# Reading an antibody interface with a bacterial acyl carrier protein

The target, a bacterial acyl carrier protein: MTRPVVTREDIFAVVKKNIATVIEGAEGLEVTETASMKDFGADSLEMVEVVSRSMKELRIKIPRTELSTVSNLKELVDIFEHFAAAA

The starting antibody Fv, with its heavy and light variable domains: VH: QVQLQQSGAELVRPGTSVKMSCKAAGYTFTDYLIGWIKQRPGHGLEWIGDINPKRGRTNYNEKFKVKATLTADTSSVTAYMQLSSLTSEDSAIYYCTRTDDYGYDYWGQGTLVTVSA VL: DIVMTQSPSSLAMSVGQKVTLSCKSSQSLILSYDDKSYLAWYQQKPGQSPKMLVYFASNRFSGVPDRFIGSGSGTDFTLTISSVQAEDLADYFCQQALASPWTFGAGTKLELK

The site is largely helical. In the starting design, the light chain covers a target stretch that includes S44, L45, V48, S52, M55 and K56, while the heavy chain meets target T65, E66, S68, T69 and E75. Both chains reach target R64. Numbering is sequential along each chain and follows no antibody scheme.

Every structure and binding outcome here is computed rather than measured. Each round makes one or more swaps in the working design, meaning the best design so far.

## Round 1: light A97G

Light A97, in CDR-L3, hydrogen-bonds through its backbone to target R64. Does glycine here enhance predicted affinity over the starting design?

No, it is greatly diminished, and the swap is dropped. No reliable bound structure emerges. Glycine could make the same backbone bond, so the cause may be a looser loop or the missing methyl group.

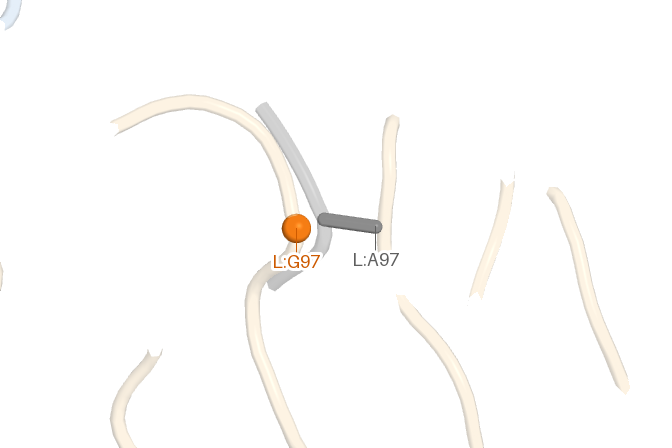
Light A97G, with no target residue near enough to draw; close-ups show old side chains in gray, new ones in orange and target residues in blue. Throughout, dashed lines are the polar contacts of just the one model drawn; the discussion ignores those that don't recur across predictions.

## Round 2: light S100P + light W102Y

In CDR-L3, light S100 bonds through its backbone to target S44, and light W102 grazes target R64 and S68. Compared with the working design, do proline and tyrosine improve modelled binding?

Yes, modelled binding improves, and both swaps enter the working design. Light P100 keeps the bond and also rests against target S44. Light Y102 only brushes target R64, and light L98 loses contact with target V48. Proline may brace the loop, but the credit cannot be divided between the swaps.

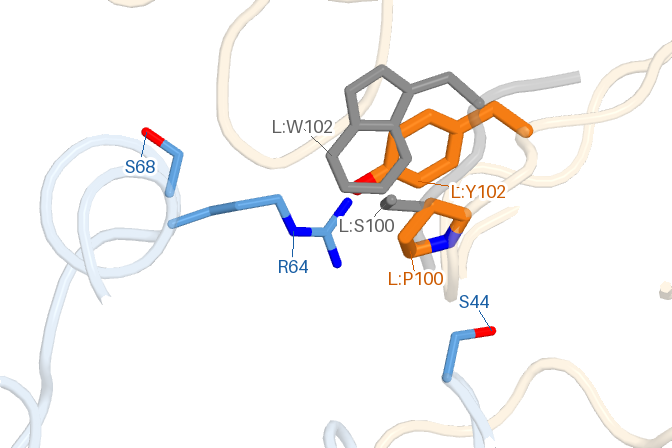
Light S100P + light W102Y, with target S44, R64 and S68.

## Round 3: light L31Q + light Y102D

Light L31, in CDR-L1, lies against target S52, while light Y102 skims target R64. What, in brief, is the predicted consequence of glutamine and aspartate here?

A steep decline in predicted binding, so neither is kept. The complex cannot be placed with confidence. Both swaps replace largely nonpolar surface with polar groups, which may undermine packing, though either could be responsible.

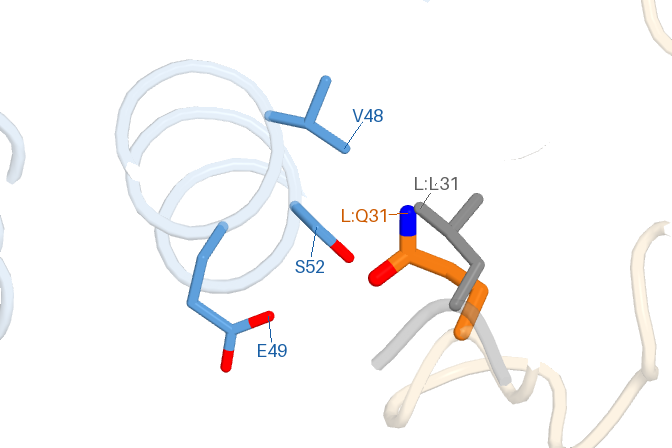
Light L31Q overlaid on the earlier pose, with target V48, E49 and S52.

## Round 4: light Y102H

Light Y102, in marginal contact with target R64, becomes histidine. If you were choosing a variant to order, would you expect this one to bind better or worse?

Worse; predicted binding drops, and tyrosine stays. Histidine makes no consistent target contact. Heavy D101 loses its backbone bond to target R64, although heavy N59 gains a bond to the backbone of target S68. A larger aromatic ring may help by supporting neighboring loops.

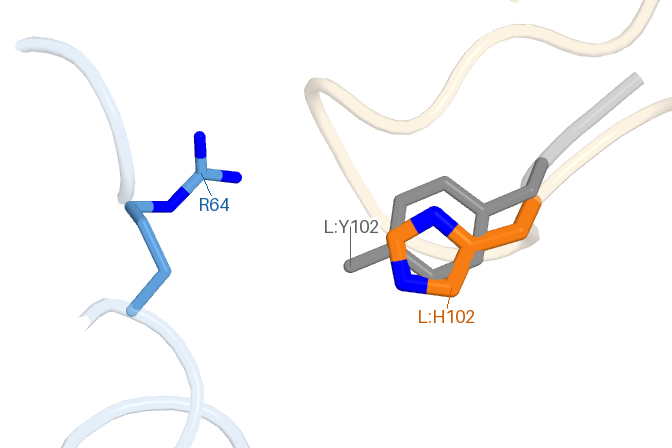
Light Y102H beside target R64.

## Round 5: light P100A

Light P100 rests on target S44 and bonds to it through the backbone. Does alanine give higher computed affinity than the working design?

No, computed affinity is far lower, and proline remains. There is no dependable pose to inspect. Alanine has neither proline's constraining ring nor the original serine's hydroxyl, each of which might help shape this turn.

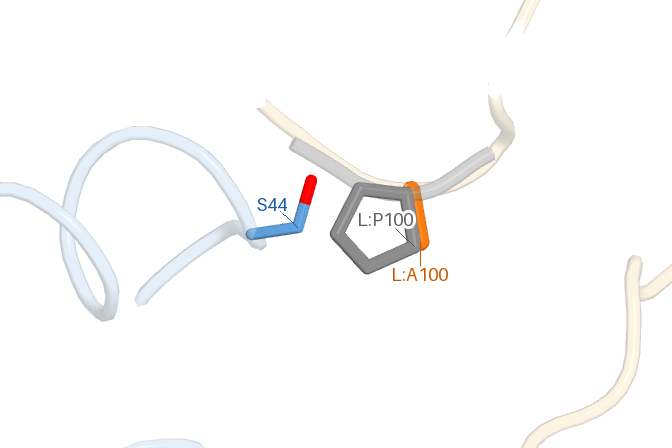
Light P100A overlaid on the earlier pose, with target S44.

## Round 6: light P100E

The same light P100, with its packing and backbone bond to target S44, becomes glutamate. Is binding predicted to improve?

No, it is predicted to decline sharply, and the swap is discarded. The bound arrangement is uncertain. A long, charged side chain plausibly suits this close-fitting turn less well than compact proline or serine.

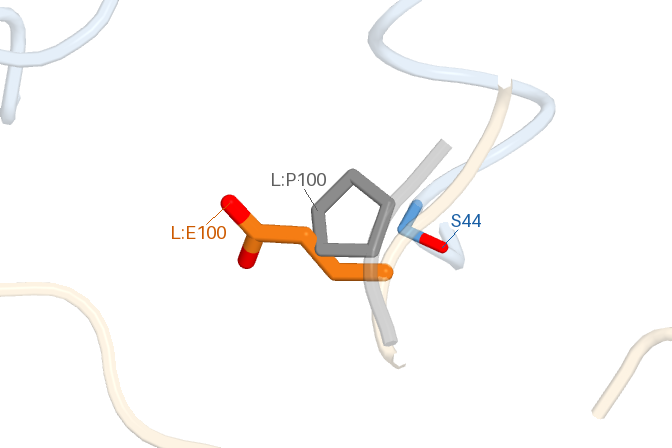
Light P100E set on the earlier pose beside target S44.

## Round 7: heavy D101P + light A97L

Heavy D101, in CDR-H3, hydrogen-bonds to target R64 through both backbone and side chain, and the backbone of light A97 bonds to the same arginine. How would you sum up the modelled effect of proline and leucine?

A large decline, leaving the working design unchanged. No convincing complex is found. Proline removes a carboxylate and a backbone hydrogen-bond donor, while leucine may crowd its loop; either could disturb the hold on target R64.

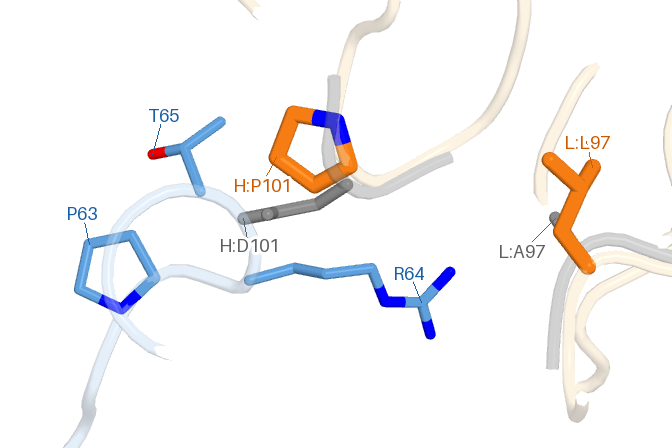
Heavy D101P + light A97L overlaid on the earlier pose, with target P63, R64 and T65.

## Round 8: heavy N52W

Heavy N52, in CDR-H2, hydrogen-bonds to the backbone of target T65. Should a tryptophan version be expected to bind better or worse?

Much worse by prediction, so asparagine stays. The variant has no trustworthy pose. A bulky indole probably cannot reproduce the short amide's close approach to the target backbone.

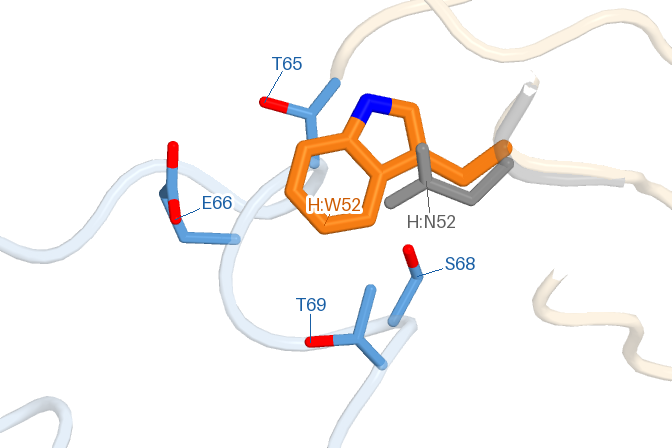
Heavy N52W set on the earlier pose, with target T65, E66, S68 and T69.

## Round 9: heavy N52T + light Y33E

Heavy N52 bonds to the backbone of target T65. Light Y33, in CDR-L1, lies across target S52, M55, K56 and K61, with a backbone bond to that serine. Do threonine and glutamate enhance predicted affinity?

No, it is severely diminished, and both are set aside. Without a reliable structure, the cause is open: threonine may miss asparagine's bond, and glutamate may be a poor substitute for a broad ring despite the nearby lysines.

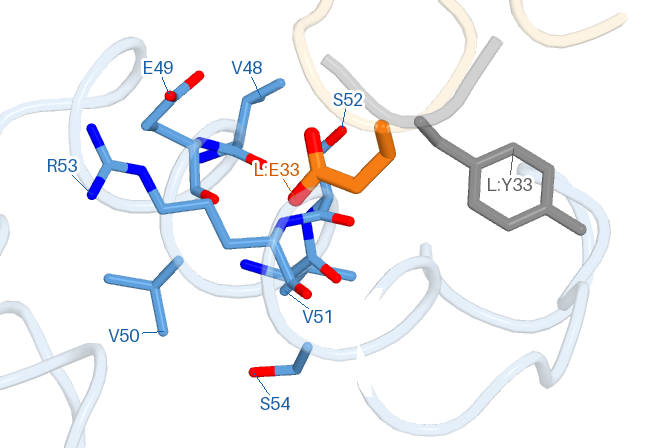
Light Y33E overlaid on the earlier pose, with target V48 through S54.

## Round 10: heavy D101T

Heavy D101, whose side chain bonds to the backbone of target R64, now changes alone. Does threonine improve computed binding over the working design?

No, computed binding falls a long way, and aspartate is retained. The pose is unresolved. Threonine keeps an ordinary backbone donor, which suggests that the carboxylate's charge or geometry matters here.

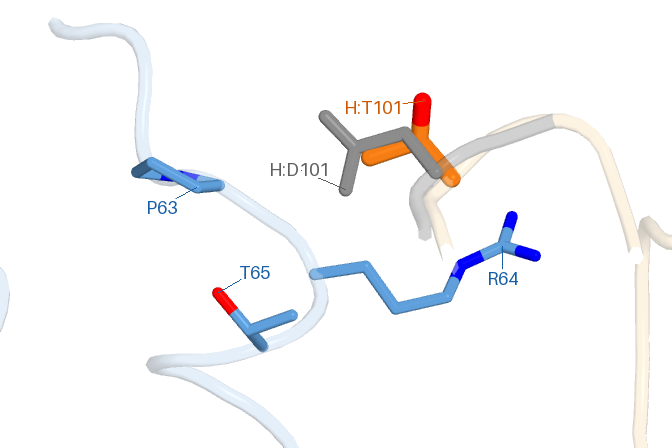
Heavy D101T set on the earlier pose, with target P63, R64 and T65.

## Round 11: light Y38F

Light Y38, in CDR-L1, only grazes target R64, and phenylalanine removes its hydroxyl. What is the predicted consequence for binding?

Decline. Tyrosine stays, even though phenylalanine packs against target R64. Heavy R57, heavy N59 and light L31 also gain contacts, with target E75, S68 and V48 respectively. However, backbone bonds disappear from heavy D101 to target R64, and from light S32 and Y33 to target S52. The hydroxyl may help align the loops in a way that added packing cannot replace.

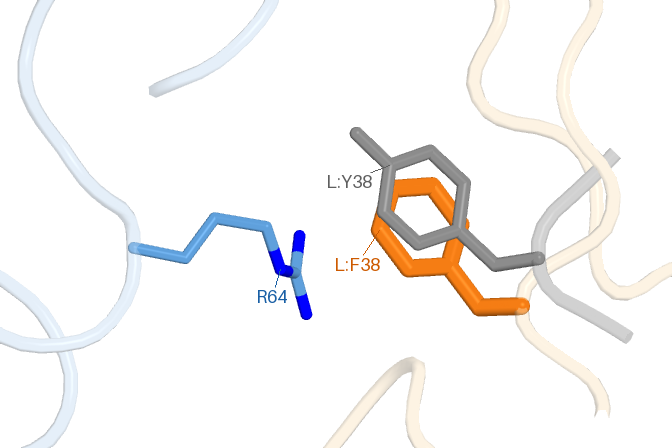
Light Y38F beside target R64.

## Round 12: light S32H + light D35Q

In CDR-L1, light S32 bonds to target E49 by its side chain and target S52 by its backbone. Light D35 brushes target K56. Before ordering the histidine and glutamine version, would you predict better or worse binding?

Far worse; predicted binding plunges, and neither swap survives. No clear pose emerges. Histidine may be too large for serine's place, but the lost charge near target K56 could also contribute.

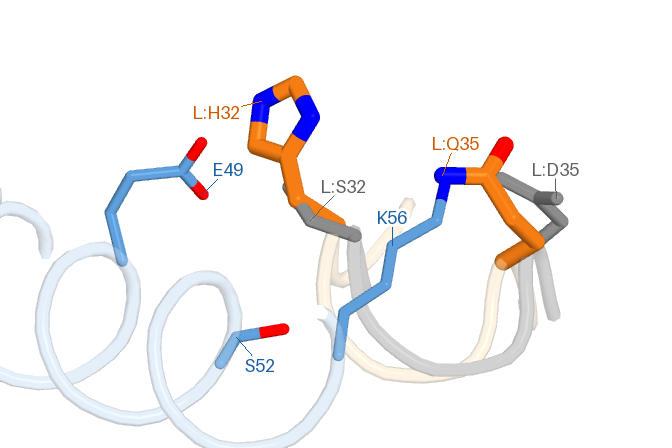
Light S32H + light D35Q overlaid on the earlier pose, with target E49, S52 and K56.

## Round 13: heavy D101Y + light L98Y

Heavy D101 hydrogen-bonds to target R64, and light L98 leans on target L45. Does tyrosine at both positions enhance modelled affinity?

No, it is greatly reduced, and the working design stands. The complex is too uncertain to interpret. Losing the aspartate may be enough, as heavy D101T suggests, although the new rings could also cause crowding.

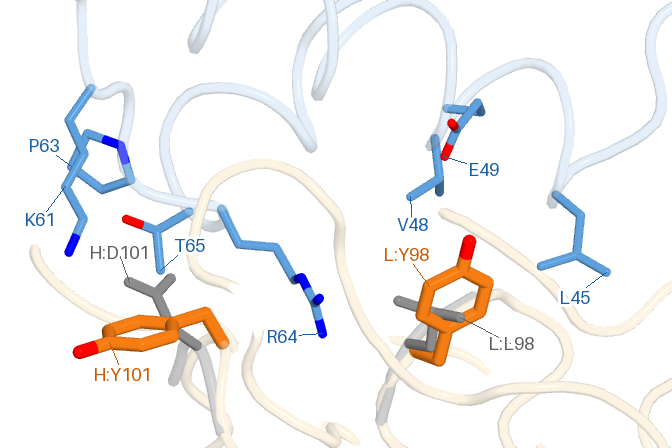
Heavy D101Y + light L98Y set on the earlier pose, with target residues including L45, V48, R64 and T65.

## Round 14: light Y33R

Light Y33 spreads over target S52, M55, K56 and K61. With arginine as the only swap, does predicted binding improve?

No, it declines steeply, so tyrosine remains. No pose is well supported. The target lysines may repel arginine, but glutamate also fares badly in its paired swap, so loss of aromatic packing is the simpler shared explanation.

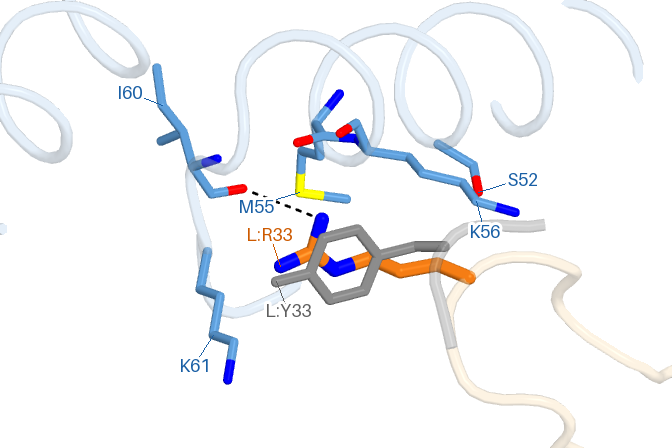
Light Y33R, with target S52, M55, K56, I60 and K61.

## Round 15: light S32D

Light S32 hydrogen-bonds to target E49 and S52. What, briefly, does aspartate do to computed binding?

It causes a major decline, and the swap is dropped. The binding geometry is left in doubt. Aspartate would replace a hydrogen-bond donor with a larger, negative group beside target E49, probably causing repulsion.

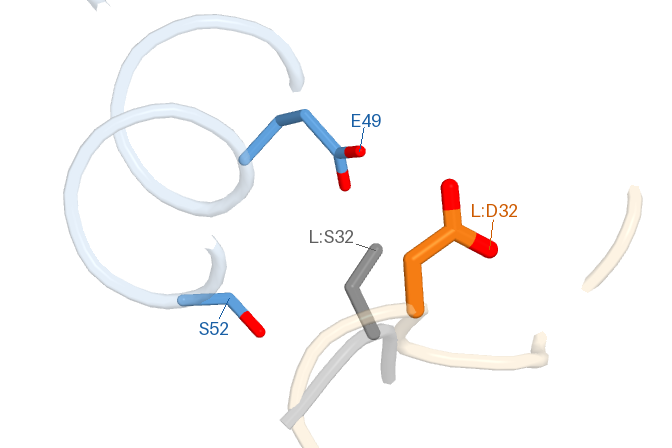
Light S32D overlaid on the earlier pose, with target E49 and S52.

## Round 16: light S32W

Light S32, still bonded to target E49 and S52, becomes tryptophan. Is this candidate expected to bind better or worse than the working design?

Much worse; expected binding drops heavily, and serine stays. No credible complex results. Histidine, aspartate and tryptophan differ chemically but are all larger than serine, which points to limited room against the helix.

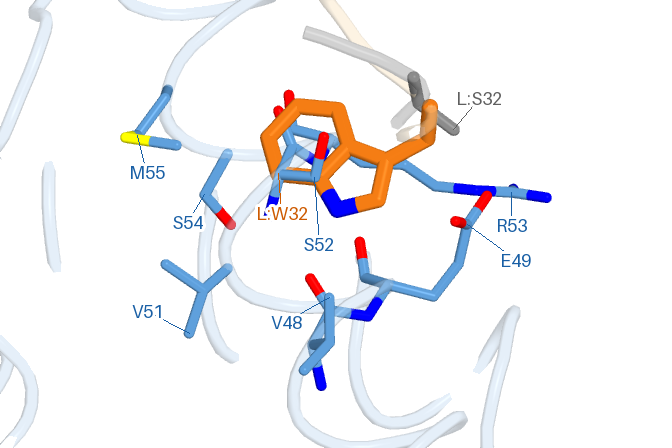
Light S32W set on the earlier pose, with target residues including V48, E49, S52 and M55.

## Round 17: heavy R57S

Heavy R57, in CDR-H2, lies against target T69, bonds to its backbone and forms a salt bridge with target E75. Does serine enhance predicted affinity?

Yes, it is enhanced, and heavy R57S joins the working design. Serine hydrogen-bonds to target T69, while the salt bridge is lost, as is the packing of light P100 against target S44. A short side chain may cost less to hold in place, but the contacts alone do not explain the gain.

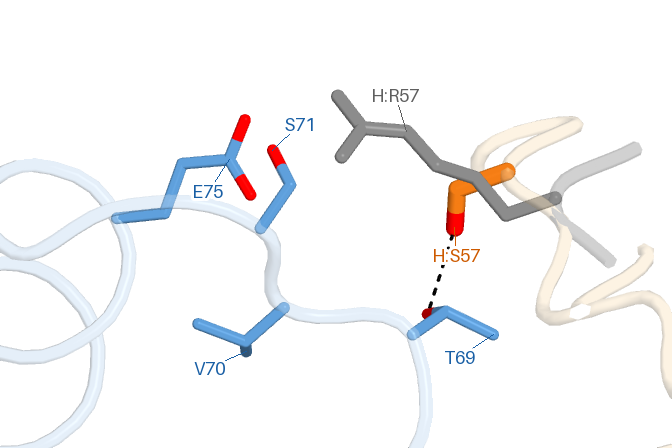
Heavy R57S, with target T69, V70, S71 and E75.

## Round 18: heavy T99V + light L31F

Heavy T99, in CDR-H3, just reaches target T65, and light L31 sits against target S52. Do valine and phenylalanine improve modelled binding over the working design?

Yes, modelled binding improves, and both are carried forward. Heavy V99 still only skims target T65, whereas light F31 packs across target V48, S52, M55 and R64. Heavy D101 gains a bond to target T65, and light P100 again rests on target S44, while light S32 loses bonds to target E49 and K56. The ring plausibly fills a partly nonpolar patch, though neither swap is tested alone.

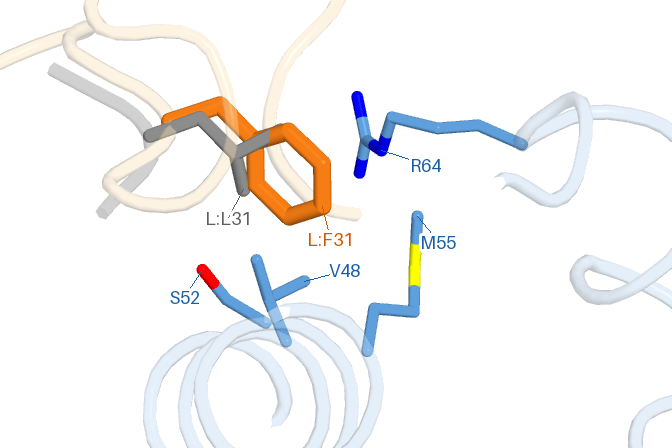
Light L31F, with target V48, S52, M55 and R64.

## Heavy R57S + heavy T99V + light L31F + light S100P + light W102Y

These swaps together make the best design overall. Its modelled interface is confident, and it is predicted to bind far better than the start.

Its sequence: VH: QVQLQQSGAELVRPGTSVKMSCKAAGYTFTDYLIGWIKQRPGHGLEWIGDINPKRGSTNYNEKFKVKATLTADTSSVTAYMQLSSLTSEDSAIYYCTRVDDYGYDYWGQGTLVTVSA VL: DIVMTQSPSSLAMSVGQKVTLSCKSSQSLIFSYDDKSYLAWYQQKPGQSPKMLVYFASNRFSGVPDRFIGSGSGTDFTLTISSVQAEDLADYFCQQALAPPYTFGAGTKLELK

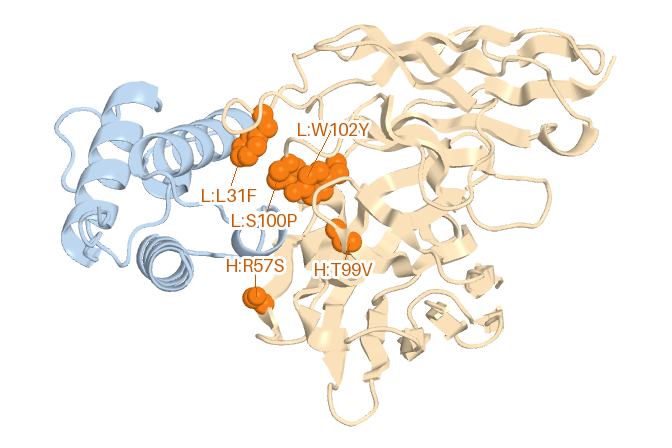
The whole final complex, with the target in pale blue, the binder in pale orange and side chains that differ from the start as orange spheres.

## What this target wants from a binder

Along target V48 to K56, the predictions favor aromatic rings flanking a small polar residue: light F31, S32 and Y33. Near target S44 and L45, they favor a compact CDR-L3 turn with light A99 and P100, backed by tyrosine at light 102. The gains involving light F31, P100 and Y102 come from paired swaps, so their separate shares are unknown.

Around target R64 and T65, the predictions favor preserving the hydrogen bonds of heavy D101, heavy N52 and the backbone of light A97, along with the hydroxyl of light Y38. Beside target T69, they prefer serine at heavy 57 to a salt-bridging arginine.

They argue against bulk or negative charge at light 32, a charged replacement for light Y33, glycine at light 97, alanine or glutamate at light 100, histidine at light 102, tryptophan at heavy 52, and giving up the aspartate at heavy 101.